# Side-chain replacements in a nanobody against ribonuclease VapC

The site on the bacterial ribonuclease VapC poses a mixed chemical problem: helical leucines lie among aspartates, glutamates and arginines. A binder must cover nonpolar surface while leaving charged groups either paired or in contact with water. All structures and binding outcomes described here are computed, and none has been measured experimentally.

Target sequence: MIAIDTNVLLRYLLRDDEGQAERARRVIEGGERVLITDVVLAETVWTLAGRRYRATRADLIDLIHNLLQDANLRFEDDEVVWSALQAYRRTEADFADALIACKAEKLAAAGDELSTVYTFDDVALQLPGTAKP

Starting nanobody sequence: QVQLQESGGGLVQAGGSLRLSCAASGYTVSTGSMGWYRQAPGKEREFVAAIYRNGVTNYADSVKGRFTISRDNAKNTVYLQMNSLKPEDTAVYYCAAGEGFYFPKAYWGQGTQVTVSS

Numbering is sequential along each chain and follows no antibody scheme. Every replacement is in the nanobody, and each variant is compared with its parent, the best design so far.

## F101Y+P104R

In the binder's CDR3 loop, Phe101 rests against target Leu14, Tyr53, Ala55 and Asp59, and Pro104 against target Tyr12 and Leu13. With tyrosine and arginine in their places, the variant ranks worse and cannot be placed reliably. Added bulk and polarity may crowd these contacts, though either replacement could be responsible.

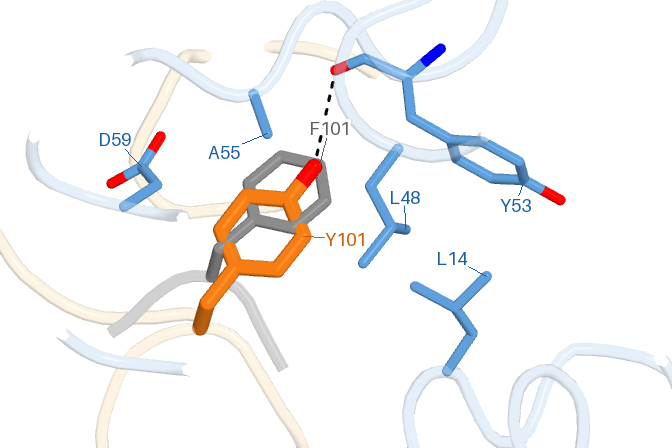
F101Y is shown near target Leu14, Tyr53 and Asp59, with the old side chain gray, the new one orange and target residues blue. Each close-up shows one of several predicted models, with close polar atoms joined by dashes; the discussion ignores those that don't recur across predictions.

## F101S+Y102I

Serine replaces binder Phe101, and isoleucine replaces Tyr102, which touches target Leu13 and Leu63 and hydrogen-bonds to Asn66. The pair is predicted to diminish binding. No dependable pose emerges, plausibly because two adjacent rings are lost together.

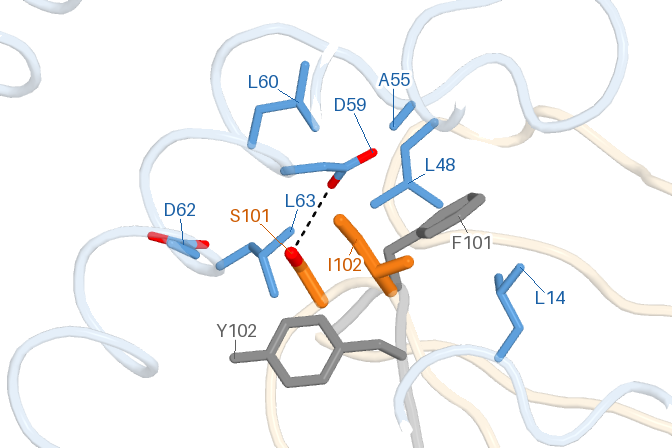
F101S+Y102I is shown with target Leu14, Leu48, Asp59 and Leu63.

## Y52D

Binder Tyr52, in CDR2, lies against target Leu14 and Tyr53. When it becomes aspartate, the modelled interface deteriorates and the pose turns uncertain. A short carboxylate probably covers these residues poorly and may repel nearby target Asp16.

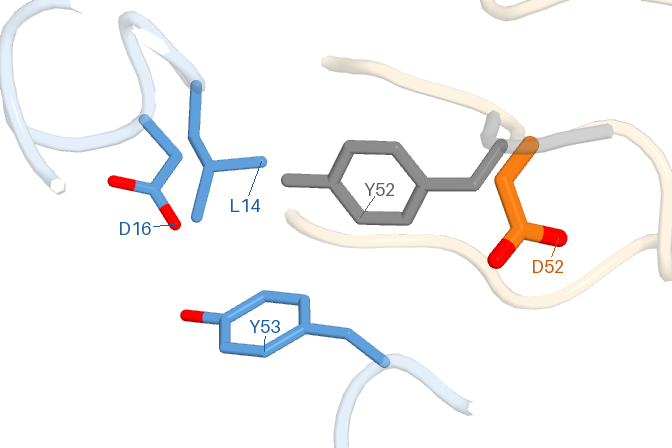
Y52D is overlaid on the parent's pose beside target Leu14, Asp16 and Tyr53.

## N58K+F101I

Lysine replaces CDR2 Asn58, a hydrogen-bond partner of target Asp16, while isoleucine replaces the binder's Phe101 ring beside target Tyr53. This variant ranks worse, with no trustworthy placement. The cost could lie in the hydrogen bond, the ring or both.

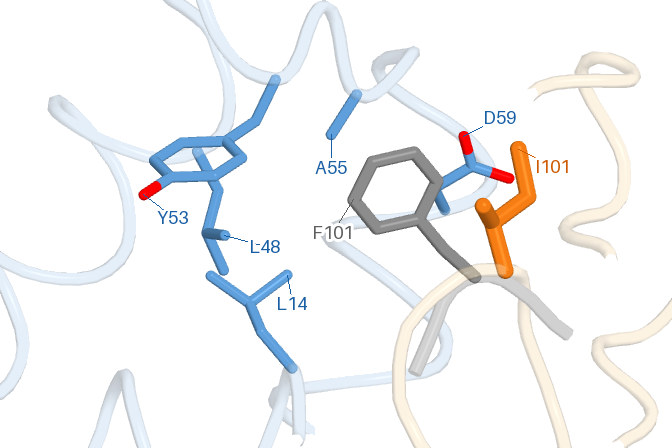
F101I is shown among target Leu14, Tyr53, Ala55 and Asp59.

## Y102P

Proline takes the place of binder Tyr102, which meets target Leu13, Leu63 and Asn66. Predicted binding diminishes, and the new contacts are unresolved. Proline removes the aromatic ring and restricts the backbone, either of which could unsettle CDR3.

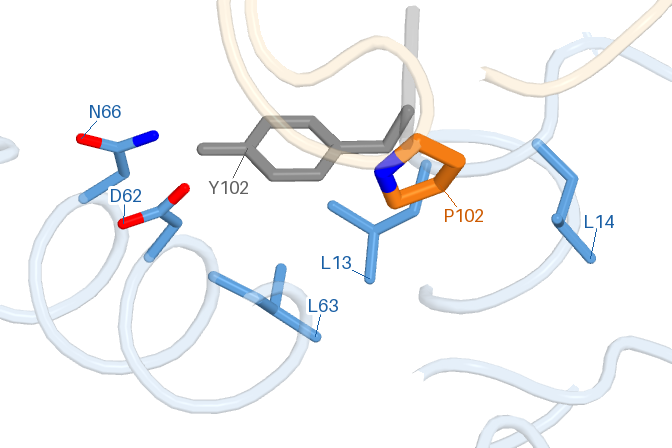
Y102P is shown near target Leu13, Leu63 and Asn66.

## R53Q+Y102N

CDR2 Arg53 forms a salt bridge with target Asp59, while binder Tyr102 covers target leucines. With amide side chains at both positions, the modelled interface deteriorates and has no settled geometry. Asparagine seems poorly suited to the leucines, but its effect is not isolated.

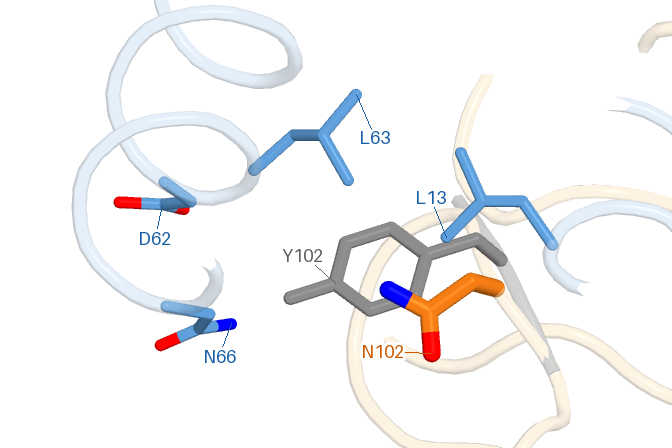
Y102N is shown with target Leu13, Asp62, Leu63 and Asn66.

## F101G+Y102R

Glycine and arginine replace the CDR3 rings that together contact target Leu13, Leu14 and Leu63. The result ranks worse. Its pose is unreliable, perhaps because a looser loop now presents a charge to nonpolar surface.

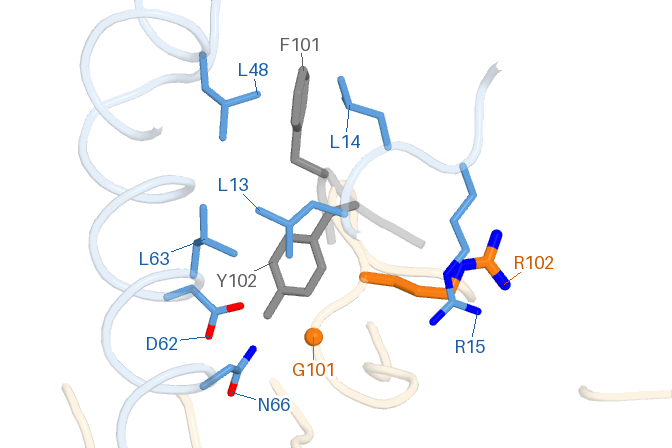
F101G+Y102R is shown beside target Leu13, Leu14, Leu48 and Leu63.

## F101S

Here only binder Phe101 changes, from a ring against target Leu14, Tyr53, Ala55 and Asp59 to serine. This alone is predicted to diminish binding. The binder's position becomes ill defined, suggesting that the ring helps to anchor it.

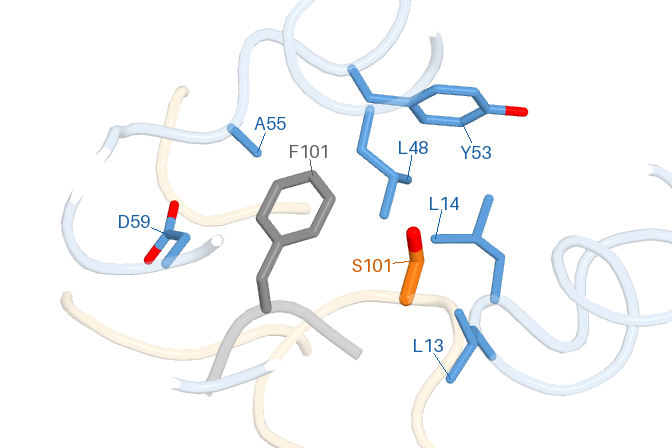
F101S is overlaid on the parent's pose near target Leu14, Tyr53, Ala55 and Asp59.

## Y52F+P104A

Binder Tyr52, against target Leu14 and Tyr53, loses its hydroxyl, and binder Pro104, against target Tyr12 and Leu13, becomes alanine. The modelled interface improves, and this variant becomes the parent.

Both positions keep their partners. Binder Phe52 also meets target Asp16, and Ala104 gains a backbone-to-backbone hydrogen bond with target Leu13. Elsewhere, binder Asn58 bonds to the backbone of target Asp16, while Tyr102 loses its packing against target Asn66. Alanine has the amide hydrogen that proline lacks, which may explain its new bond, but neither replacement can be credited alone.

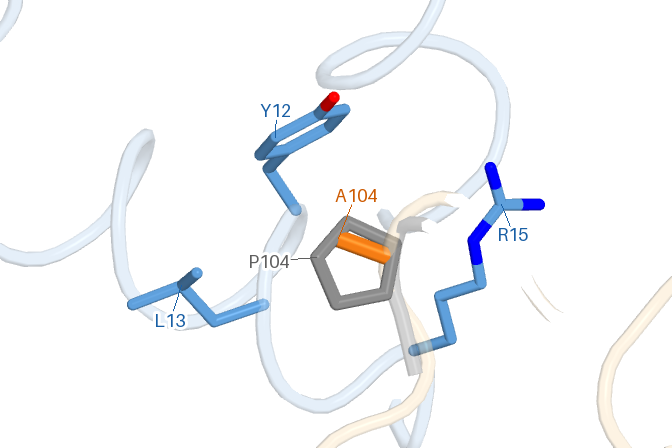
P104A is shown with target Tyr12, Leu13 and Arg15.

## F103Q

Glutamine replaces CDR3 Phe103, which lies against target Leu14 and Arg15 and hydrogen-bonds through its backbone to target Leu13 and Arg15. The variant ranks far worse and lacks a credible pose. Nonpolar packing here may be needed to hold the backbone bonds in place.

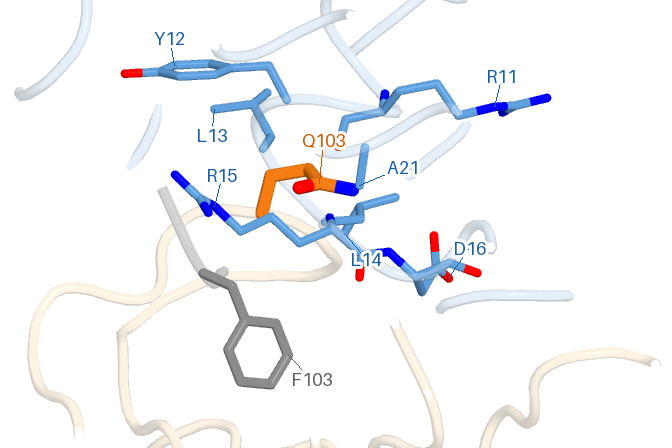
F103Q is overlaid on the parent's pose beside target Leu13, Leu14 and Arg15.

## F103V

Valine is tried at the same binder position, facing target Leu14 and Arg15. The modelled interface deteriorates sharply, leaving no contacts that can be trusted. Hydrophobicity alone seems insufficient: valine may be too short, or its branching near the backbone may disturb the loop.

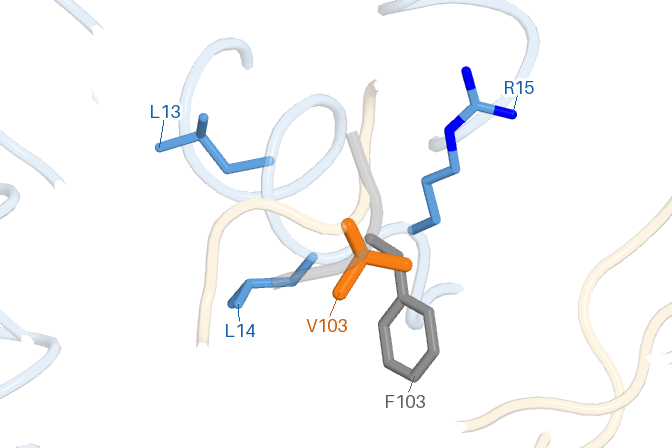
F103V is shown near target Leu13, Leu14 and Arg15.

## R53S

Serine replaces binder Arg53, the salt-bridge partner of target Asp59. The replacement is predicted to boost binding and is carried forward. Ser53 only grazes Asp59, and binder Asn58 loses hydrogen bonds to target Arg52 and the backbone of target Asp16. These contacts do not explain the gain.

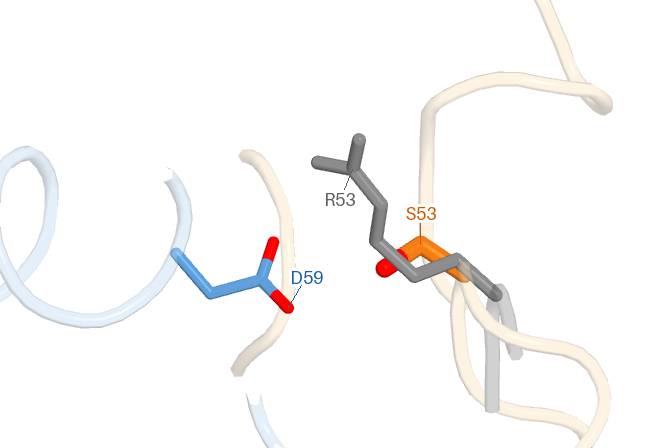
R53S is shown beside target Asp59.

## G100D

CDR3 Gly100 has no persistent contact with the target. With aspartate there, the design ranks worse, so glycine stays. The new carboxylate sits near target Asp62, making repulsion a likely cause, although lost backbone freedom could contribute.

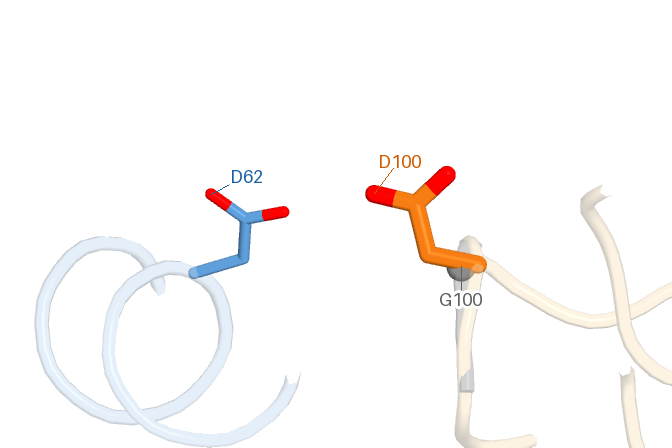
G100D is shown beside target Asp62.

## E99R+F103L

Arginine replaces CDR3 Glu99, which brushes target Asp62, and leucine replaces Phe103 against target Leu14 and Arg15. The combination ranks better and becomes the parent.

Binder Arg99 finds no lasting partner. Leu103 keeps the backbone bond to target Leu13 and the contact with Arg15, and framework Glu44 no longer makes its like-charge approach to target Glu22. Leucine, longer than valine and less polar than glutamine, may preserve enough packing, while removing an acid near target Asp62 may ease repulsion. Their contributions cannot be separated.

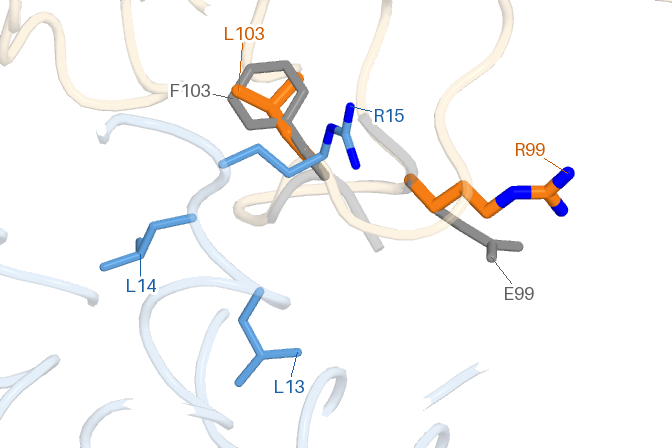
E99R+F103L is shown with target Leu13, Leu14 and Arg15.

## Y102F

Binder Tyr102 contacts target Leu13 and Leu63 and hydrogen-bonds to Asn66. Removing its hydroxyl improves the modelled interface, and the replacement is kept. Phe102 gives up the hydrogen bond but retains both leucines and reaches target Leu48. A fully nonpolar ring probably settles better into this cluster, consistent with the poorer ranking of every variant lacking an aromatic ring here.

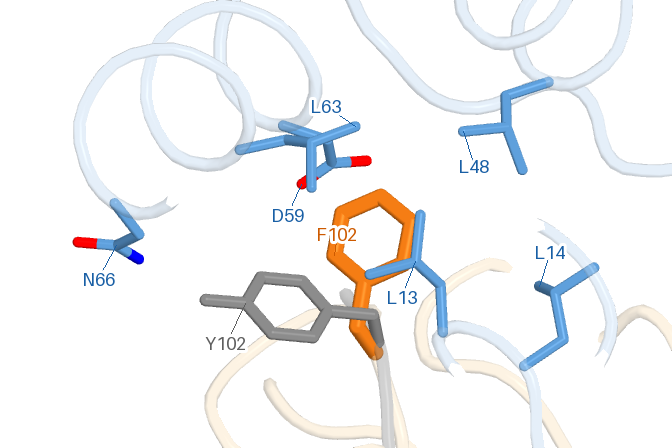
Y102F is shown among target Leu13, Leu48, Leu63 and Asn66.

## Y52F+R53S+E99R+Y102F+F103L+P104A

The best design overall combines these replacements. It ranks far better than the starting nanobody, and its interface is predicted with confidence.

Final sequence: QVQLQESGGGLVQAGGSLRLSCAASGYTVSTGSMGWYRQAPGKEREFVAAIFSNGVTNYADSVKGRFTISRDNAKNTVYLQMNSLKPEDTAVYYCAAGRGFFLAKAYWGQGTQVTVSS

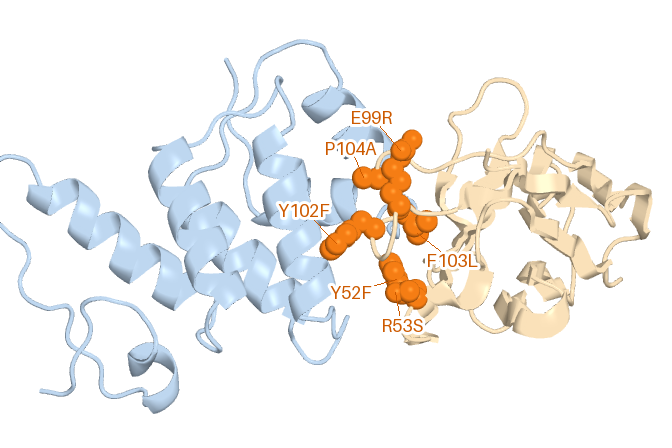
The final complex is shown with the target pale blue, the binder pale orange and side chains that differ from the start as orange spheres.

The predictions favor a nonpolar CDR3 segment laid over the target's leucines. In the binder, this means phenylalanine at 101 and 102, a sizeable hydrophobic residue such as leucine at 103, and alanine at 104, with the last two bonded through their backbones to target Leu13. In CDR2, they favor an aromatic ring at 52, and serine over arginine at 53. Binder Phe52, Ala104, Arg99 and Leu103 are supported only as members of pairs.

Unchanged binder residues supply the surrounding contacts, though none is tested alone. Asn58 hydrogen-bonds to target Asp16, Ser62 to target Glu18, and Tyr37 and Asn54 to the target's backbone. Phe47 and Trp108 cover the target loop from Arg15 to Glu18, while Glu44 and Lys105 pair with target Arg26 and Asp70, respectively.

The predictions disfavor acids at binder positions 52 and 100, loss of the rings at 101 or 102, and glutamine or valine at 103.